Fitting an antibody to a HicB-like antitoxin

How does an antibody grip a surface where oily and charged groups sit side by side? Covering hydrophobic side chains is usually favorable, but taking water away from a charge is costly unless a partner replaces it. Our target, a HicB-like antitoxin domain-containing protein, poses this problem across a site made of loops, strands and a helix.

Target sequence: MRTYLFTVVVEEDPFEDGRMAYHAYCPALKGASTWGYTKEEALKNIREVVEMTLESMKEHEEPIPQEPGVEIFTEPRVAVTV

The starting binder is an antibody Fv with heavy and light chains: VH: QVQLQESGPGLVKPSETLSLTCTVSGYSVSDFRWHWVRQAPGKGLEWLGVINKNGLTYYNTPFTSRLTISVDTSKNQFSLKLSSVTAADTAVYYCARADANFLDHWGQGTLVTVSS VL: EIVLTQSPDFQSVTPKEKVTITCRASQSVHDMLHWYQQKPDQSPKLLIKHASELASGIPSRFSGSGSGTDFTLTINSLEAEDAATYYCQQYKTLVSTFGQGTKLEIK

Predicted starting complex, target first:
């Protein structure tokens, strides 16, 4: 098992009728994107999508990107163990 | 009030690039996500890709090497280019608007035939 | 990579009949699934969003249910105009996918 740390972006993405939604995505992982009705839900969902993506990459023996070493981060991050 | 209209050549030769434009009325192309979806004759819907408000694009896996989606804000349009086409790329191509994550407005579709 | 499998592929139906169409996802998509209707020679039209929420202007005879991997579209009293192909779409992942479609025809 190995733990990976990924930067994620959570941005407002309201519906046209005024209800708030949040789009969340992982820039380092092609295709890792999801939604939530709150920031917390979007963060939970993007963690699940990142996990699914890493499991698929591991099954297909694709190299998993790693972020730089120790840094101070101002953006939300998710930690995923697979 | 949102209207989408696909335009482009209806016939493309094999190995060439399929190029389509979707013209948007009623909203700014900068305010939404825009999708391309296609449907081969007699077949189901196939999602191709999306361009986000910030210009980032995401493509269906089989198309990542051949597909480009772009936006021209000055003409209120977004476009699709699919390179190295074969007969398997013959389909009706739809542009669509997403309201956040569901496709609530679709163009009427345009048939593109790939033939010698 | 999430595969959506619809059932049945085709169904011949009678007006006033209750019709049920299913969509099964290869992995959990929570409630992140939409339904579309495509009538012959027309563009797809949004029917149901977020598994169960009726889209604007859609008749109340349509309903959706389910979460996780198993989803159902129901037409409670079929009308002749409901003869169409129905598609589910997941949006749990950015690389969105459609089911293969379910074609309903009037007997």
């Amino acid at each position: 098992m190995r733990t990976y740390l990924f930067t994620v972006v959570v941005e407002e993405d309201p519906f046209e009728d005024g209800r708030m939604a949040y789009h969340a995505y992982c820039p380092a992982l092609k295709g890792a994107s999801t939604w939530g009705y709150t920031k917390e839900e979007a963060l939970k969902n993007i963690r699940e999508v990142v996990e699914m993506t890493l499991e698929s990459m591991k099954e297909h023996e694709e190299p998993i990107p790693q972020e730089p070493g120790v840094e101070i981060f101002t953006e939300p991050r998710v930690a995923v163990t697979v | 009030q949102v209207q989408l209209q696909e335009s482009g050549p209806g016939l493309v030769k094999p190995s060439e690039t399929l190029s389509l434009t979707c013209t948007v009325s009623g909203y700014s192309v900068s305010d939404f996500r825009w999708h391309w979806v296609r449907q081969a004759p007699g077949k189901g819907l196939e999602w191709l890709g999306v361009i986000n408000k910030n210009g980032l694009t995401y493509y269906n896996t089989p198309f990542t090497s051949r597909l480009t989606i772009s936006v021209d804000t000055s003409k209120n349009q977004f476009s699709l280019k699919l390179s190295s086409v074969t007969a398997a790329d013959t389909a009706v191509y739809y542009c669509a608007r997403a309201d956040a994550n569901f496709l609530d407005h679709w163009g009427q579709g345009t048939l593109v035939t790939v033939s010698s | 990579e999430i595969v959506l499998t619809q059932s049945p592929d085709f169904q011949s139906v009678t007006p006033k009949e209750k019709v049920t169409i299913t969509c099964r996802a290869s992995q959990s998509v929570h409630d992140m699934l939409h339904w579309y209707q495509q009538k012959p020679d027309q563009s797809p039209k949004l029917l149901i969003k977020h598994a169960s929420e009726l889209a604007s202007g859609i008749p109340s005879r349509f309903s959706g249910s389910g979460s996780g991997t198993d989803f159902t579209l129901t037409i409670n009293s079929l009308e002749a105009e409901d003869a169409a192909t129905y598609y589910c779409q997941q949006y749990k992942t950015l690389v969105s996918t459609f089911g293969q479609g379910t074609k309903l025809e009037i007997k």

Numbering runs sequentially along each chain. Binder residues are marked heavy or light, and all others belong to the target. Each variant is made from the running best, initially the starting design, and ranked against it. All structures and outcomes here are computed, with nothing measured at the bench. The starting design has no reliably modelled position on the target.

1. What does heavy Tyr27Phe do in CDR-H1? Prediction: it scores about level with the start. The ring, now without its hydroxyl, only grazes Glu16. With no dependable starting pose for comparison, the hydroxyl's role cannot be judged, and tyrosine stays.

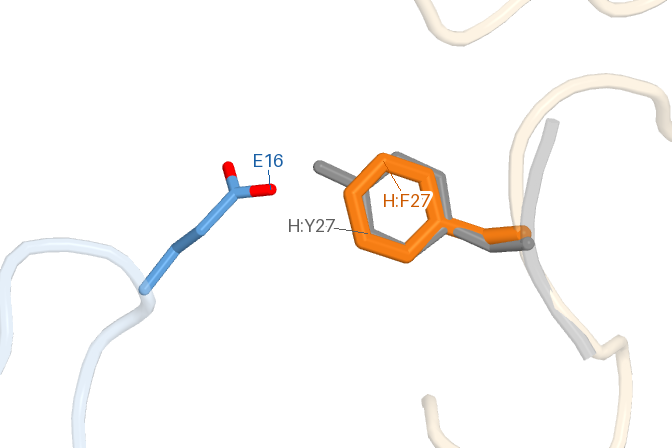
Heavy Tyr27Phe beside Glu16, with the old side chain gray, the new one orange and the target blue. Dashes in these pictures mark polar contacts in a single prediction; the text counts only contacts that most of the models share.

2. How does heavy Tyr58Arg fare in CDR-H2? Prediction: it is inferior by the score and is dropped. An aromatic ring gives way to a flexible positive side chain, but neither design docks convincingly, so contacts cannot explain the decline.

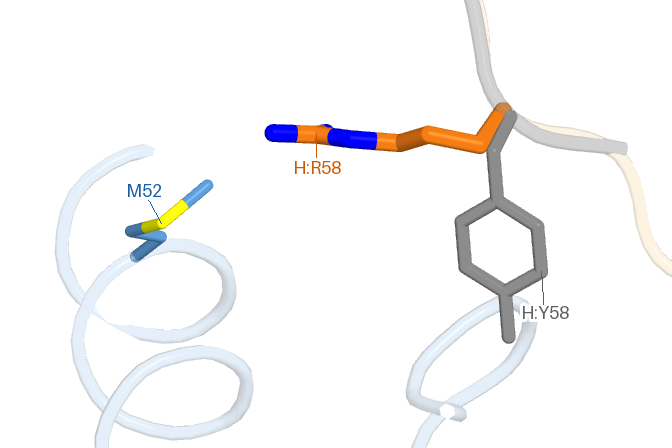
Heavy Tyr58Arg and target Met52, with the old binder laid onto the new pose.

3. What comes of pairing heavy Asn52Gln in CDR-H2 with light Met32Ile in CDR-L1? Prediction: the pair roughly ties with the start. The longer amide of heavy Gln52 brushes Thr34, Trp35, Asn45 and Glu48, while the branched light Ile32 rests against Gly31 and Ser33. These contacts bring no net advantage, and neither mutation is kept.

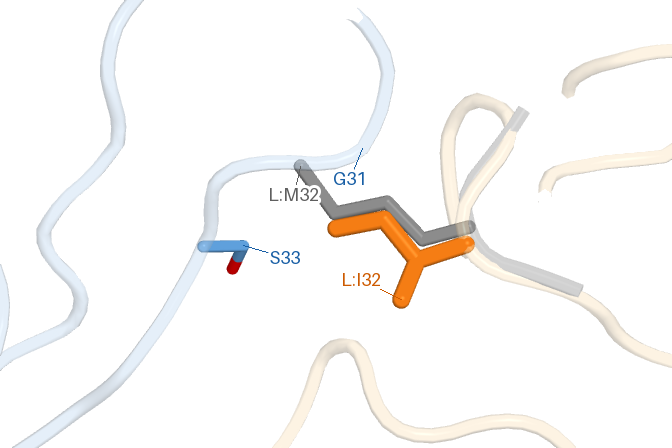
Light Met32Ile near Gly31 and Ser33, with the old binder laid onto the new pose.

4. Does light His50Arg in CDR-L2 make a difference? Prediction: the score is essentially unchanged. Arginine adds reach and a steadier positive charge, yet the binder's placement remains uncertain. Histidine stays.

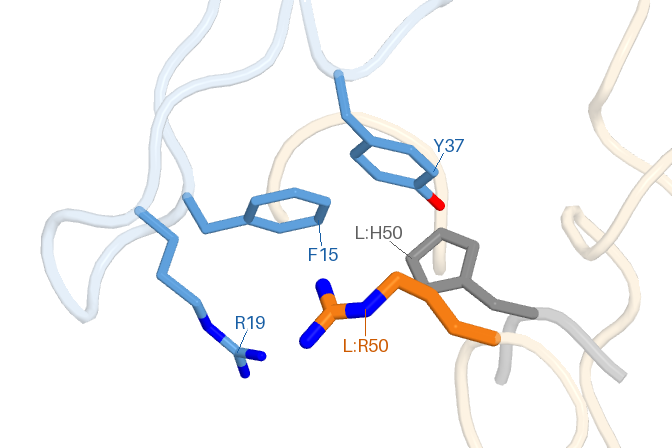
Light His50Arg with target Phe15, Arg19 and Tyr37.

5. What about light Leu94Tyr in CDR-L3? Prediction: it scores below the start, so leucine remains. The bulkier ring may be harder to accommodate, though there is no trustworthy pose on either side to confirm this.

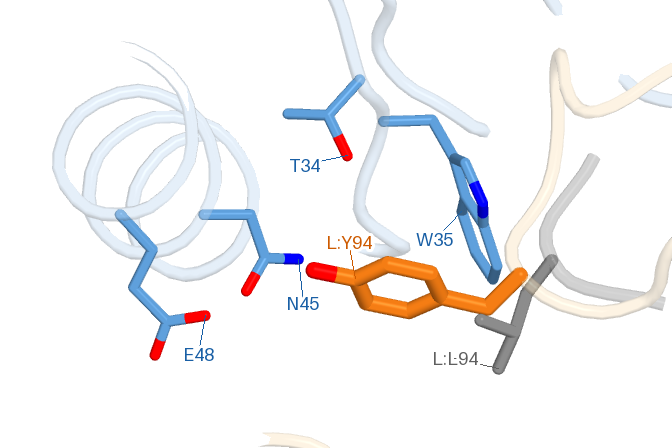
Light Leu94Tyr with Thr34, Trp35, Asn45 and Glu48, the old binder overlaid on the new pose.

6. Where does light Gln27Lys in CDR-L1 rank? Prediction: about even with the start. The lysine lies against Met52 on the helix, a neutral residue that offers its charge no partner. The starting design is still the running best.

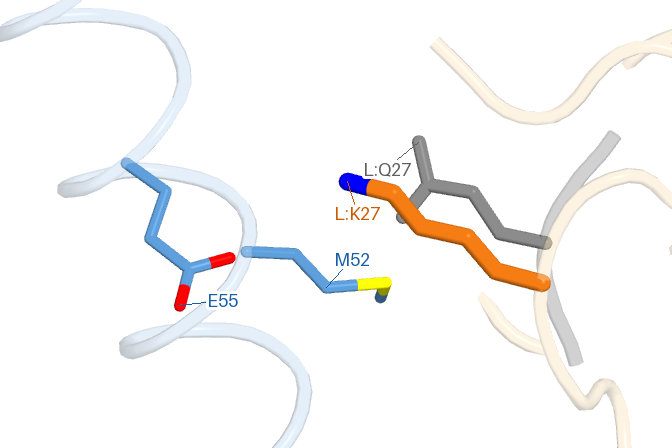
Light Gln27Lys with target Met52 and Glu55.

7. What happens with light Lys92Phe in CDR-L3? Prediction: it is expected to bind far more tightly and becomes the running best. Where the lysine design had no settled pose, light Phe92 packs against Asn45 and Val49 on the helix, and its backbone hydrogen-bonds to Thr34 on a strand. The ring probably suits this patch because it can cover Val49 without burying a charge.

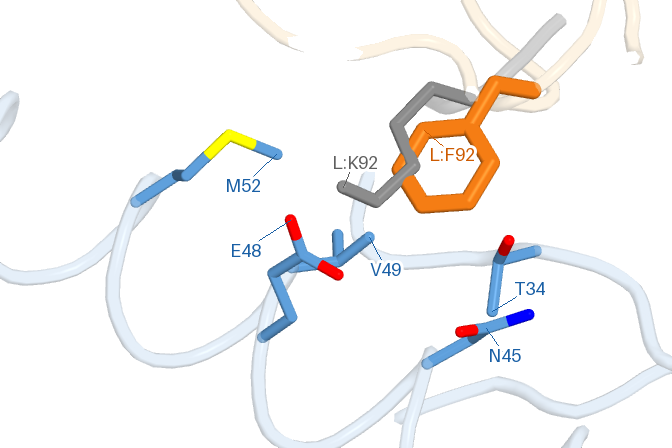
Light Lys92Phe among Thr34, Asn45, Glu48, Val49 and Met52.

8. How does heavy Ala100Leu in CDR-H3 compare? Prediction: it scores below the running best. Alanine touches Phe15, and leucine also reaches Asp13 and Trp35. Elsewhere, light His50 gains Trp35 and light Phe92 gains Glu48, but heavy Arg33 loses Trp35, heavy Asn101 loses Phe15 and light Asp31 loses Tyr37. The extra bulk seems to displace useful packing, so alanine is retained.

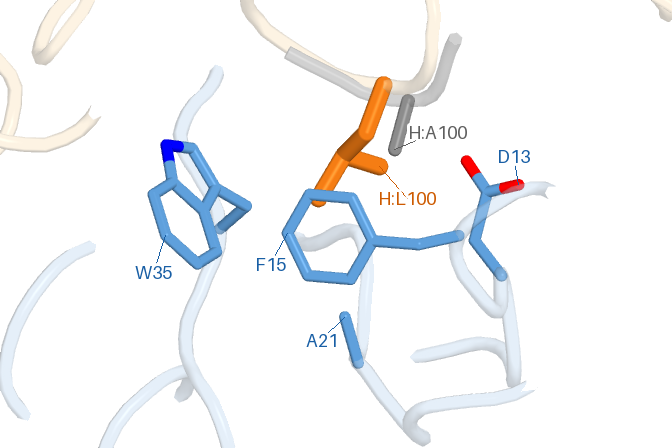
Heavy Ala100Leu with Asp13, Phe15, Ala21 and Trp35.

9. What is the effect of light Thr93Met in CDR-L3? Prediction: it is far inferior by the score. Threonine sits against Val49, whereas the methionine variant has no clear docking position. A short, branched side chain may fit beside the helix where a long one cannot. Threonine stays.

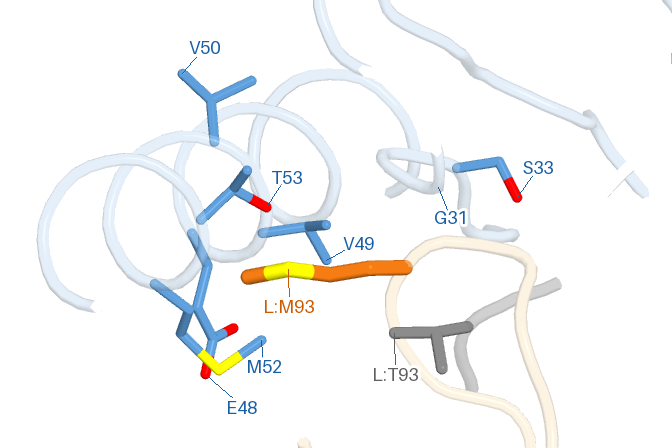
Light Thr93Met overlaid on the earlier pose, near Ser33, Glu48, Val49 and Met52.

10. How does the interface respond to heavy Asp99Leu in CDR-H3? Prediction: modelled binding is much weaker, and the mutation is discarded. Aspartate lies close to the like charge of Glu16, but it also hydrogen-bonds to that residue's backbone and packs against both Phe15 and Glu16. With leucine the pose becomes unreliable, suggesting that the hydrogen bond is worth more than relief from repulsion.

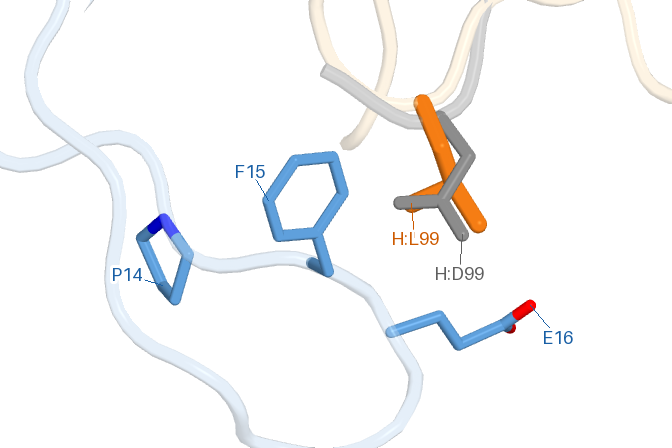
Heavy Asp99Leu overlaid on the earlier pose, beside Pro14, Phe15 and Glu16.

11. What does light Tyr91Met do in CDR-L3? Prediction: it scores above the running best and is carried forward. Both side chains contact Trp35. Nearby, light Phe92 picks up Glu48 while light Leu94 lets go of His23. Flexible methionine may let the loop settle more comfortably, although these small shifts do not clearly explain the gain.

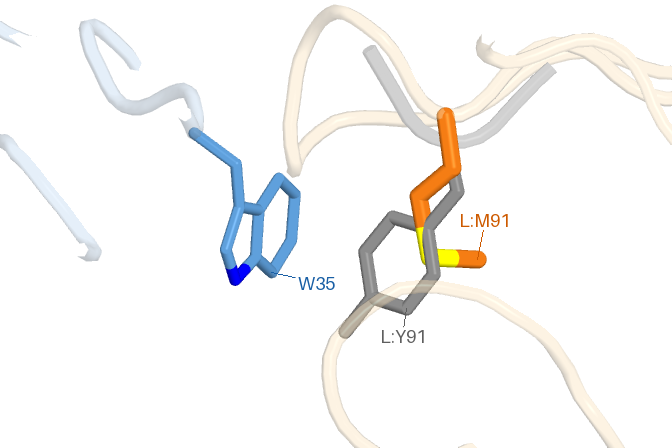
Light Tyr91Met beside target Trp35.

12. How does light Leu94Thr fare in the same loop? Prediction: it is on a par with the running best. Both residues pack against Ser33 and Trp35 and make a backbone-to-backbone hydrogen bond with Ser33. Threonine adds hydrogen bonds to the side chain and backbone of Ser33, which perhaps only repay the cost of shedding water. Leucine is kept.

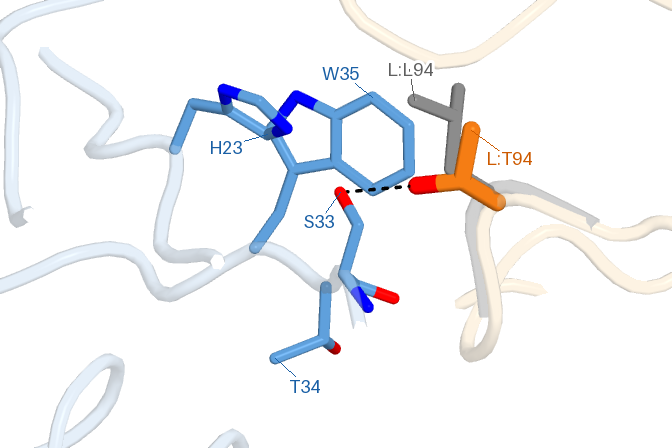
Light Leu94Thr with His23, Ser33, Thr34 and Trp35.

13. What follows from light Phe92Arg in CDR-L3? Prediction: it scores far below the running best. Phenylalanine covers Asn45, Glu48 and Val49 while its backbone holds Thr34. Arginine could in principle pair with Glu48, yet no convincing pose emerges. As with lysine, a long charged side chain appears to be a poor substitute for the ring, which stays.

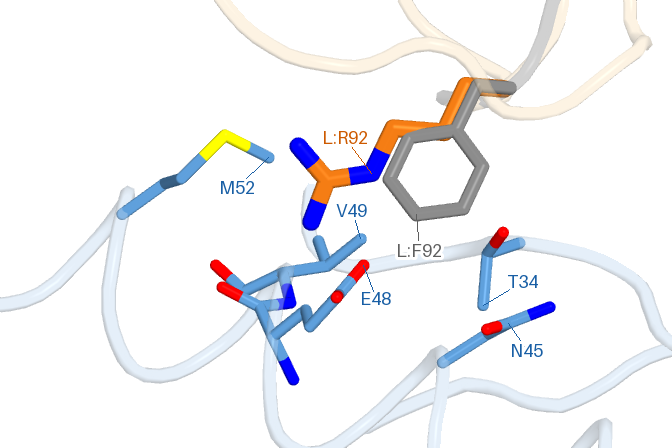
Light Phe92Arg overlaid on the earlier pose, among Thr34, Asn45, Glu48, Val49 and Met52.

14. What do heavy Asn101Val in CDR-H3 and light His30Tyr in CDR-L1 do together? Prediction: the pair is computed to bind more weakly, and neither is kept. Heavy Val101 preserves the contacts with Phe15 and Trp35. Light Tyr30 keeps the hydrogen bond to Glu48, packs against it and adds a bond to Lys44. Heavy Asn54 gains Glu11, and light His50 gains Trp35 and Tyr37. However, heavy Arg33, light Met91 and light Leu94 all lose Trp35. That loss may outweigh the additions, but it cannot be assigned to either mutation alone.

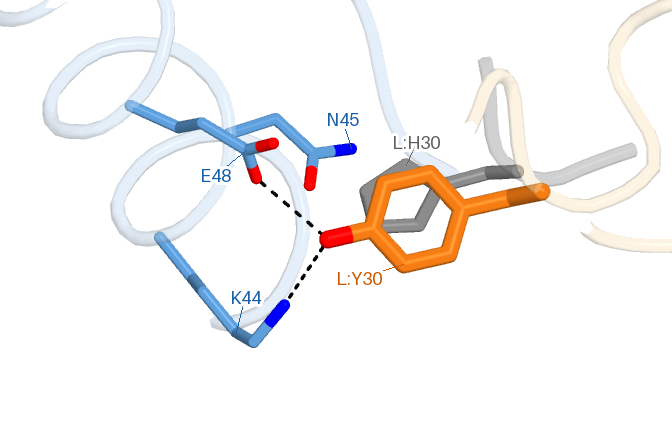
Light His30Tyr with target Lys44, Asn45 and Glu48.

15. What about heavy Arg33Tyr in CDR-H1 with heavy Asn101Met in CDR-H3? Prediction: the pair is superior by the score, and both are kept. Heavy Tyr33 trades arginine's salt bridge with Asp13 for a hydrogen bond and packing, while still bonding to His23 and touching Trp35. Heavy Met101 meets Phe15 and Trp35, as asparagine did. Heavy Asn54 gains a bond to Glu11, heavy Ala100 reaches Trp35 and light Met32 reaches Tyr37, though light Met91 leaves Trp35. A less polar cover plausibly suits these aromatic residues, but the credit belongs to the pair.

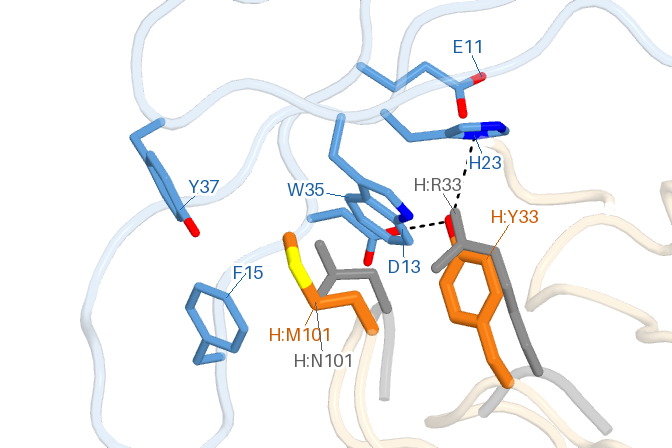
Heavy Arg33Tyr and heavy Asn101Met with Glu11, Asp13, Phe15, His23, Trp35 and Tyr37.

The best design overall combines light Lys92Phe and Tyr91Met with heavy Arg33Tyr and Asn101Met. It scores far above the start, and its interface is confidently predicted.

Its sequence: VH: QVQLQESGPGLVKPSETLSLTCTVSGYSVSDFYWHWVRQAPGKGLEWLGVINKNGLTYYNTPFTSRLTISVDTSKNQFSLKLSSVTAADTAVYYCARADAMFLDHWGQGTLVTVSS VL: EIVLTQSPDFQSVTPKEKVTITCRASQSVHDMLHWYQQKPDQSPKLLIKHASELASGIPSRFSGSGSGTDFTLTINSLEAEDAATYYCQQMFTLVSTFGQGTKLEIK

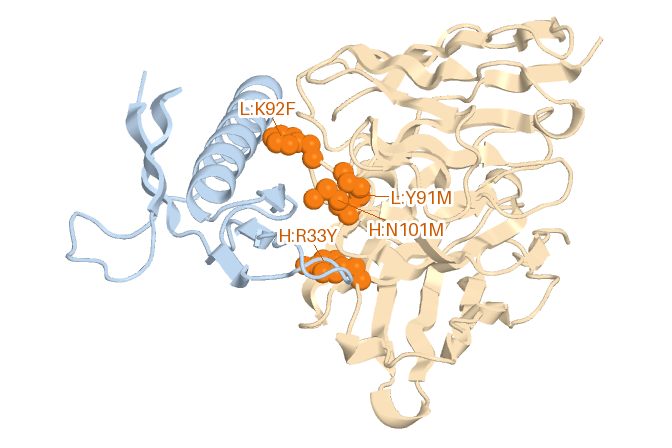
The whole final complex, with the target pale blue, the binder pale orange and side chains that differ from the start as orange spheres.

So what does this target want? The predictions most strongly favor phenylalanine at light 92, against the helix at Asn45 and Val49. Beside it they favor compact threonine at light 93, and accept leucine or threonine at light 94, whose backbone pairs with Ser33. Around Phe15 and Trp35 they prefer small alanine at heavy 100, flexible methionine at light 91, and heavy Tyr33 together with heavy Met101. The acidic loop is modelled with polar partners: heavy Asp99 holds the Glu16 backbone, while heavy Arg97 and heavy Lys53, neither varied here, form salt bridges with Glu16 and Asp13 respectively.

The predictions argue against a long positive side chain at light 92 or heavy 58, against extra bulk at light 93, light 94 or heavy 100, and against making heavy Asp99 hydrophobic just because it sits near another acid. They also show little reward for new contacts that come at the expense of several existing ones around the target's aromatic rings.